Interviewer: The target is the ribonuclease P protein component from Limnobacter: MAKTDRLMLHALFQDTPPQFGILIPKRLAKRAVDRNALKRLIRNACHDTLGNYQGKFLVRLSKPVKAVGHSDRAAWWTELQQLFSDLARRAPSQR

The starting binder is a nanobody: QVQLQESGGGLVQPGGSLRLSCAASGTTVRNRNMGWYRQAPGKERELVASILGSSFIYYAESVEGRFTISRDNVKNTLYLQMNSLKPEDTAMYYCRDYISESWGQGTQVTVSS

Predicted structure:
Amino acid sequence: MAKTDRLMLHALFQDTPPQFGILIPKRLAKRAVDRNALKRLIRNACHDTLGNYQGKFLVRLSKPVKAVGHSDRAAWWTELQQLFSDLARRAPSQR
Amino acid sequence: QVQLQESGGGLVQPGGSLRLSCAASGTTVRNRNMGWYRQAPGKERELVASILGSSFIYYAESVEGRFTISRDNVKNTLYLQMNSLKPEDTAMYYCRDYISESWGQGTQVTVSS
């Protein structure tokens, strides 16, 4: 498991194509538009960065957010890359 | 209001099997983001398995290959089939609805060594 300020990543490395799950609780992101925007950002980052790993990966929002607008995208992308950077240290040497 | 009721826990010998049930009311379990957690004495509650939407299933490494999460949409129930149980699986098991953030009351699983 890896974590950042607002995100958690659960990883199960196994010999399967990568699959991504995204969990954004309504309590932590109350508006549907914000949950959908964050899901899209996370999905795109998973595809871009985790696509060469094998296994199951679950990304979860762990702190409240008020809005996910255009001006927030760069910060979220950076946090997602930080979240994924820990995975390289924990991944099996074979990939 | 979403309510979750776990059942199916008990005492088993190592290598045994149990099937946990989580009966839901106030929502359907169909395609709903739900999971199982467990908490052993003196430890934090930990994720065991999650089922998100129609097709994403995650298992903790310690249970992968031994536990299976599933839904029965007719009975409106989430299941955890636990095979090849080990003493380290001894814990209180909780059902979690990620949408409402509801927990069940828990059901005790004890695997005697």

Where does it sit?

Designer: Mostly across the target's strands. Its CDR2 loop covers target H10 to L12, Q19 to G21, L23, K56 and L58, while CDR3 reaches L23 and helical R27. Numbering is sequential along each chain, without an antibody scheme. All structures and outcomes here are computed, not measured.

Interviewer: What do I57V and Y58W do in the binder?

Designer: I57 makes a backbone hydrogen bond to target K56, and Y58 rests against target H10, A11 and L12. Computed binding is essentially unchanged, so the start remains the baseline. V57 keeps the bond, as a backbone contact can, and W58 also reaches K56 without evident benefit.

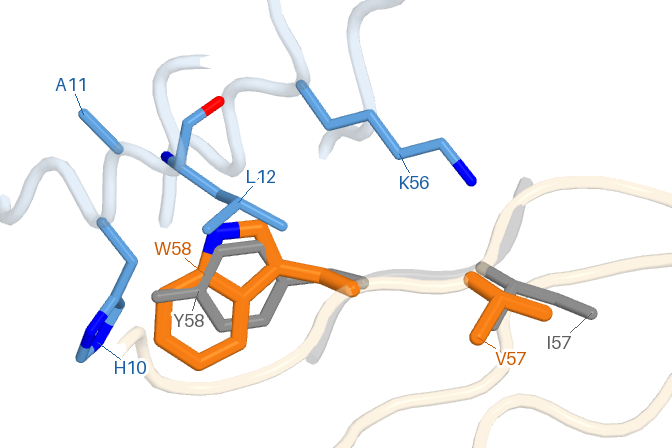
Y58W and I57V beside target H10, A11, L12 and K56, with old side chains gray, new ones orange and target residues blue. Only one of the repeated predictions is pictured each time, with dashes for its possible hydrogen bonds; the text counts only contacts that most of the models share.

Interviewer: How about I57D, Y58Q and E101Y?

Designer: These alter the same two positions plus E101, which forms a salt bridge with target R27. The predicted loss is large, and the binder cannot be placed reliably. Removing both an aromatic contact and a charge pair may explain it.

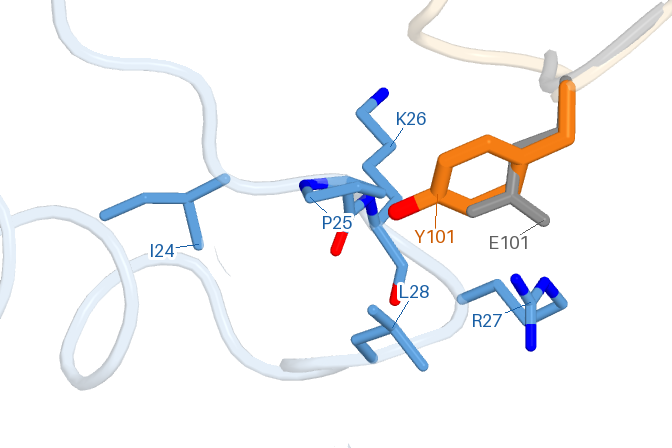
E101Y overlaid on the baseline pose, near target I24 to L28.

Interviewer: And Y58R, Y98F and I99D?

Designer: Y58 covers target H10 to L12, Y98 touches target L23, and I99 has no steady partner. Computed binding goes down sharply, leaving no dependable pose. Arginine may be ill suited near target K56, another positive charge, but its effect isn't isolated.

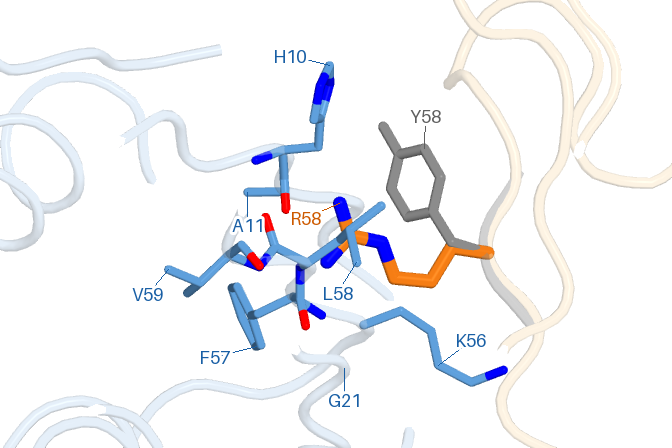
Y58R overlaid on the baseline pose, near target H10, A11, K56 and L58.

Interviewer: What happens with L52H and F56W?

Designer: L52 lies against target G21 and L23, and F56 against target Q19 to G21, K56 and L58. The modelled interaction gets much weaker, and its geometry is uncertain. Polar histidine or bulky tryptophan may fit poorly on this strand surface.

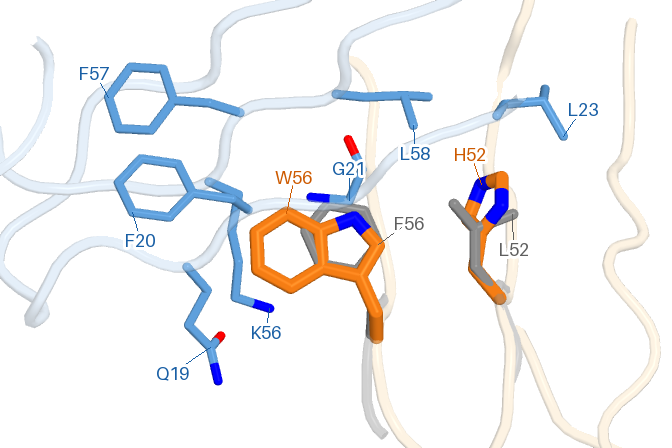
F56W and L52H overlaid on the baseline pose, near target Q19 to G21, L23 and L58.

Interviewer: What about Y58F with Y98P?

Designer: These tyrosines contact target H10 to L12 and L23, respectively. The pair is predicted to be very damaging, with no trustworthy placement. Proline removes a ring that contacts the target and restricts the backbone, so it could distort CDR3.

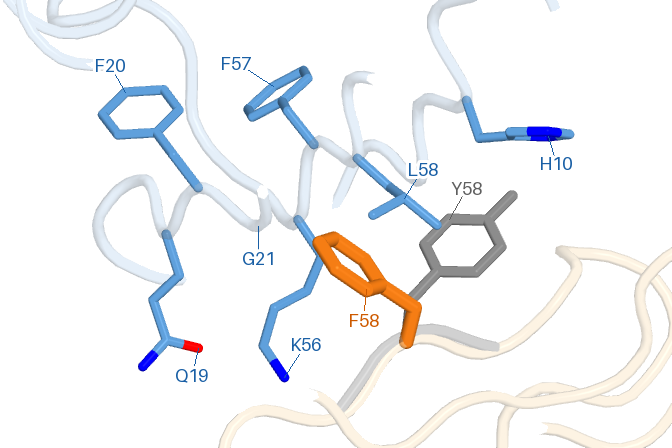
Y58F overlaid on the baseline pose, near target H10, K56 and L58.

Interviewer: Suppose Y58F comes with Y98F and E101Q?

Designer: The same tyrosines lose their hydroxyls, and E101 loses the charge that pairs with target R27. That gives a predicted loss. The pose is too uncertain to say which substitution is responsible.

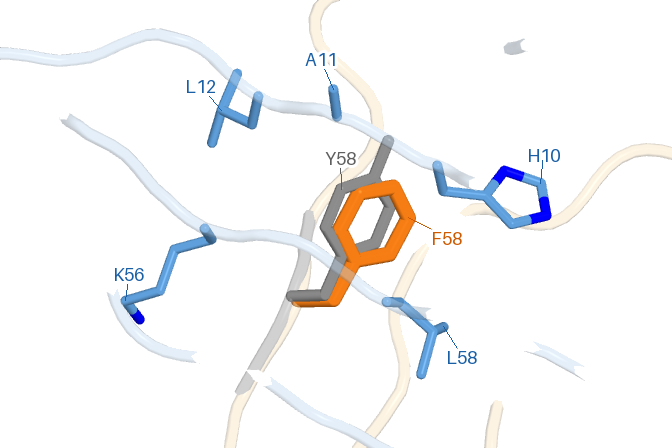
Y58F overlaid on the baseline pose, near target H10 to L12, K56 and L58.

Interviewer: How do Y59L and E101K fare?

Designer: Y59 only grazes target L12, while E101 pairs with target R27. Computed binding falls steeply. No reliable pose emerges, though lysine would plausibly turn attraction to R27 into repulsion.

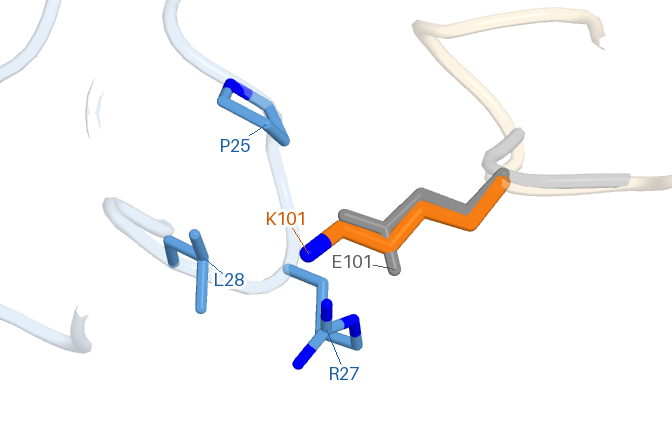
E101K overlaid on the baseline pose, near target P25, R27 and L28.

Interviewer: And L52V with Y58F?

Designer: L52 touches target G21 and L23, and Y58 touches target H10 to L12. This design is predicted to be advantageous and becomes the baseline. V52 keeps only L23, while F58 holds the old contacts and adds target K56 and L58. Binder Y98 now meets target R60, although binder R96 also nears that like charge. The two trimmed side chains may let the binder settle more snugly, but I can't separate their contributions.

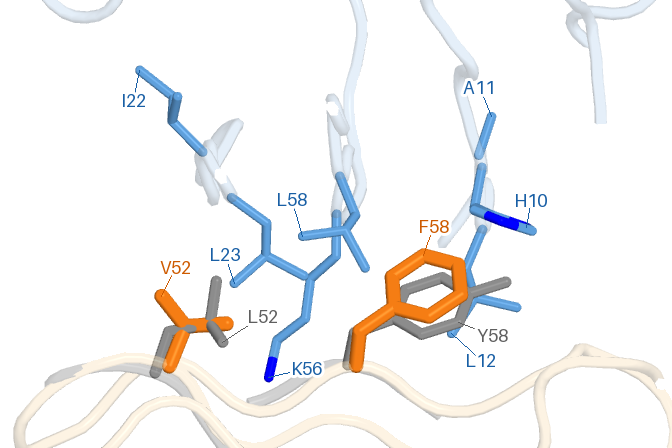
Y58F and L52V beside target H10 to L12, L23, K56 and L58.

Interviewer: From there, what do F56L, F58M and R96S do?

Designer: F56 covers target Q19 to G21 and L58, F58 spans target H10 to L12, K56 and L58, and R96 sits near target R60. The modelled interaction becomes far weaker, with no settled pose. Losing two aromatic rings probably outweighs any relief from charge repulsion.

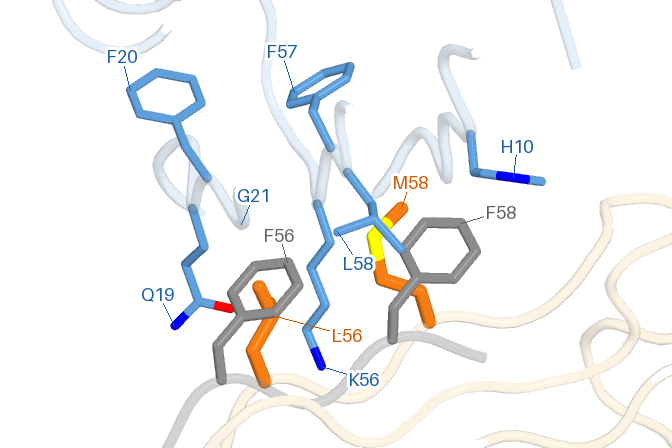
F58M and F56L beside target H10, Q19 to G21, K56 and L58.

Interviewer: What about V52L and I57E?

Designer: V52 touches target L23, and I57 bonds through its backbone to target K56. Computed binding goes down. L52 regains target G21 and E57 keeps the bond, but binder Y98 and R96 part from target R60, and binder E101 loses a contact with target P25. That suggests a small shift of the binder, which either substitution could cause.

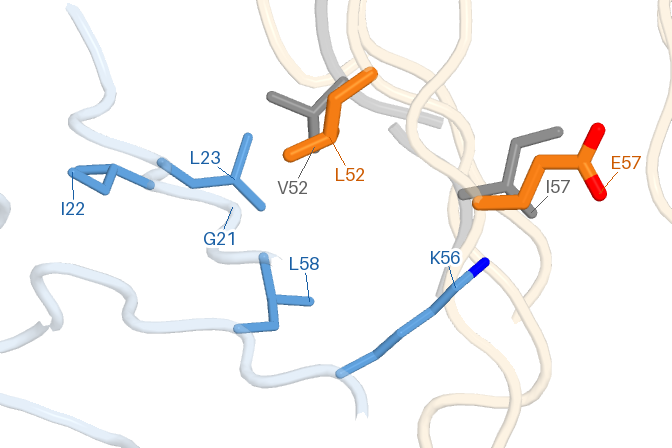
V52L and I57E beside target G21, L23, K56 and L58.

Interviewer: And S50T, F58Y and S100N?

Designer: S50 and S100 just brush target L58 and R27, respectively, while F58 sits among target H10 to L12, K56 and L58. There is a large predicted loss, and no clear placement. The restored hydroxyl or the branched threonine might crowd the area around target L58.

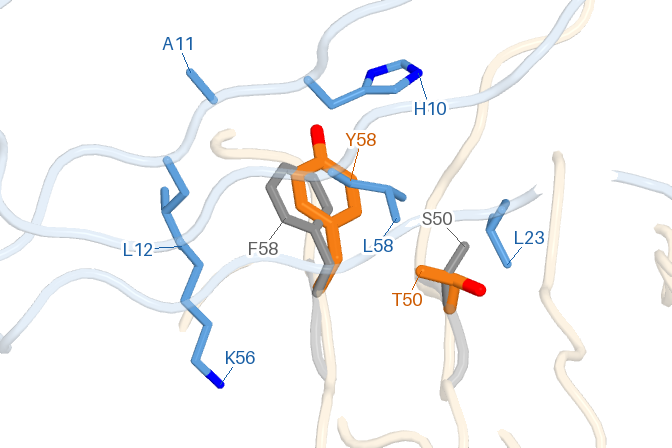
F58Y and S50T overlaid on the baseline pose, near target H10 to L12, L23, K56 and L58.

Interviewer: How does V52I do with I57E?

Designer: Again, the old contacts are V52 with target L23 and the I57 backbone with target K56. The combination is predicted to be damaging. I52 adds target L58 and the backbone bond survives, but binder Y98 and R96 again leave target R60. Both designs carrying E57 do this, which casts suspicion on the glutamate, though both also enlarge residue 52.

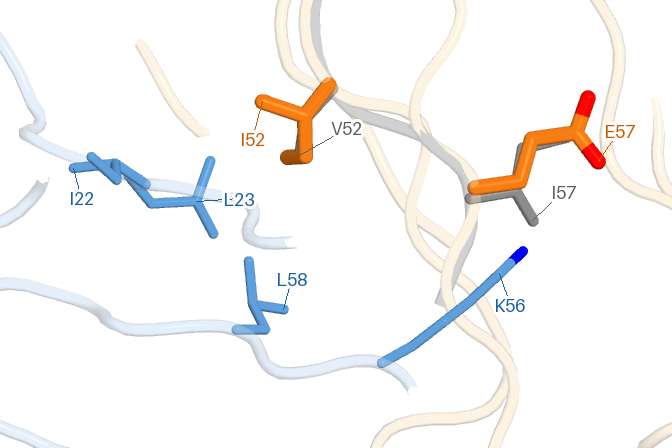
V52I and I57E beside target I22, L23, K56 and L58.

Interviewer: And V52I with I99E?

Designer: V52 contacts target L23, and I99 only skims target P25, K26 and R27. Computed binding goes up strongly, making this the baseline. I52 adds target L58. E99 hydrogen-bonds to the backbone of target K26 and makes a backbone-to-backbone bond with R27. Those bonds likely anchor CDR3 at this positively charged stretch, though I99E never appears as a lone substitution.

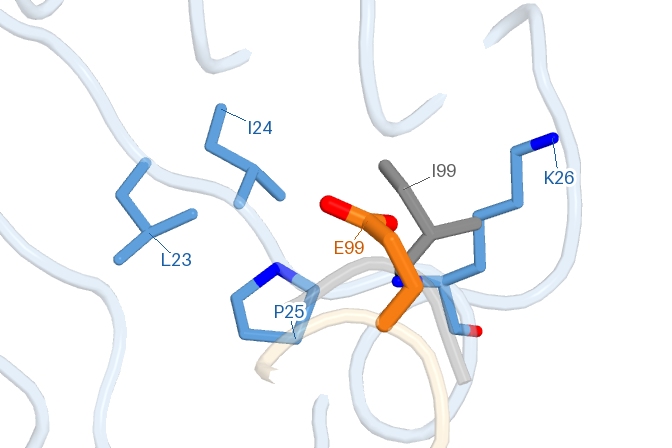
I99E beside target L23, I24, P25 and K26.

Interviewer: What follows from N33K, S50V and Y98F?

Designer: N33, in CDR1, touches target L23, S50 grazes target L58, and Y98 contacts target L23 and R60. The modelled interaction gets much weaker. K33 keeps L23 but approaches target K39, a like charge. V50 presses on L58 while binder F56 loses it, F98 loses R60, and binder E99 loses its K26 bond. Binder R96 now lies near target R27 instead of R60. Repulsion and disturbed packing may both contribute.

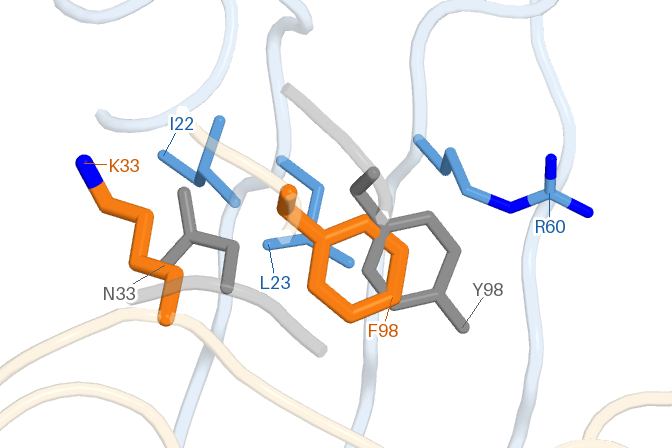
Y98F and N33K beside target I22, L23 and R60.

Interviewer: What about N33S, I52V and E101Q?

Designer: N33 touches target L23, I52 touches target L23 and L58, and E101 lies against target R27, by now without a salt bridge. This is a predicted gain, and all three enter the baseline. S33 hardly reaches L23 and V52 gives up L58, but Q101 spreads across target P25, R27 and L28. That broader contact may be the benefit, though the substitutions aren't separated.

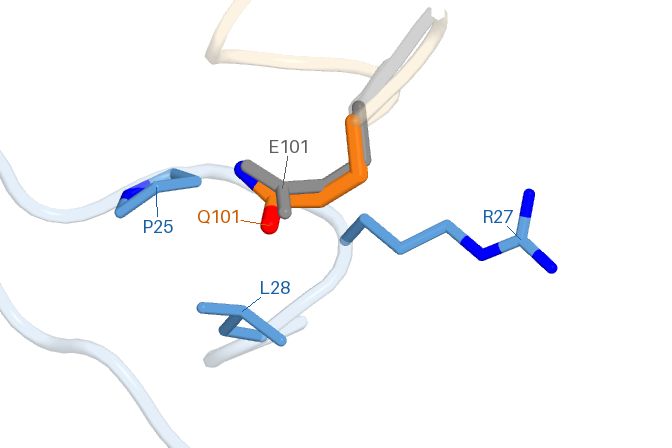
E101Q beside target P25, R27 and L28.

Interviewer: And F58Y with Y59E?

Designer: F58 contacts target H10 to L12, K56 and L58, while Y59 lightly touches L12. Computed binding drops heavily, without a credible pose, so the baseline stands. Both designs restoring Y58 fare badly, hinting that its hydroxyl is unwelcome, but the new charge at 59 could also matter.

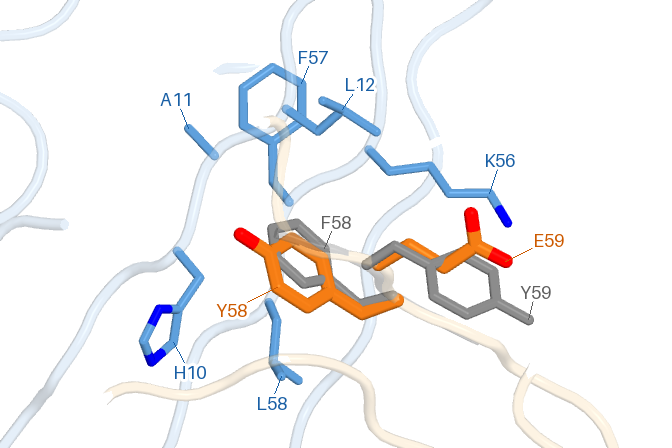
F58Y and Y59E overlaid on the baseline pose, near target H10 to L12 and K56 to L58.

Interviewer: Which design comes out best overall?

Designer: The one carrying N33S, L52V, Y58F, I99E and E101Q, whose predicted binding is far stronger than the start's and whose interface is modelled with confidence: QVQLQESGGGLVQPGGSLRLSCAASGTTVRNRSMGWYRQAPGKERELVASIVGSSFIFYAESVEGRFTISRDNVKNTLYLQMNSLKPEDTAMYYCRDYESQSWGQGTQVTVSS

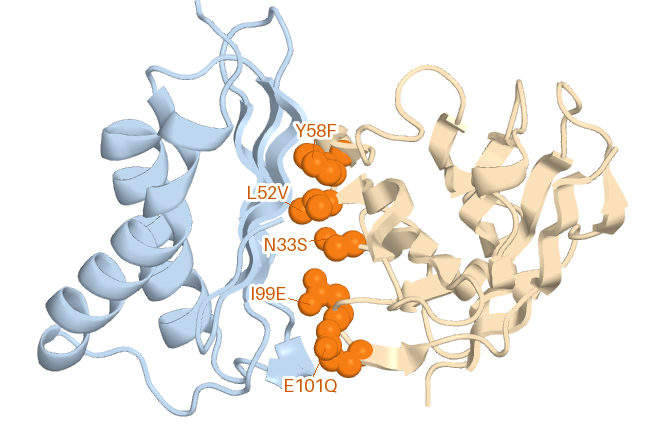
The final complex, with the target pale blue, the binder pale orange and side chains that differ from the start as orange spheres.

Interviewer: So what does this target want from a binder?

Designer: The predictions favor aromatic rings on its strands: binder F56 over target Q19 to G21 and L58, and F58 over H10 to L12, K56 and L58. They favor valine or isoleucine at binder 52 against target L23, and accept either at 57, whose backbone bonds to target K56. Binder framework residues L47, E61 and E64 add contacts with target H10 and L12.

In CDR3, they favor tyrosine at 98 against target L23 and R60, glutamate at 99 bonding to the backbone of K26 and R27, and neutral, polar glutamine at 101 across P25, R27 and L28. They disfavor designs with lysine at binder 33 or 101, near the target's positive charges, acidic residues at 57 or 59, nonaromatic residues at 58, or replacements for F56 or Y98. Because the substitutions come in groups, each single-position preference is an inference.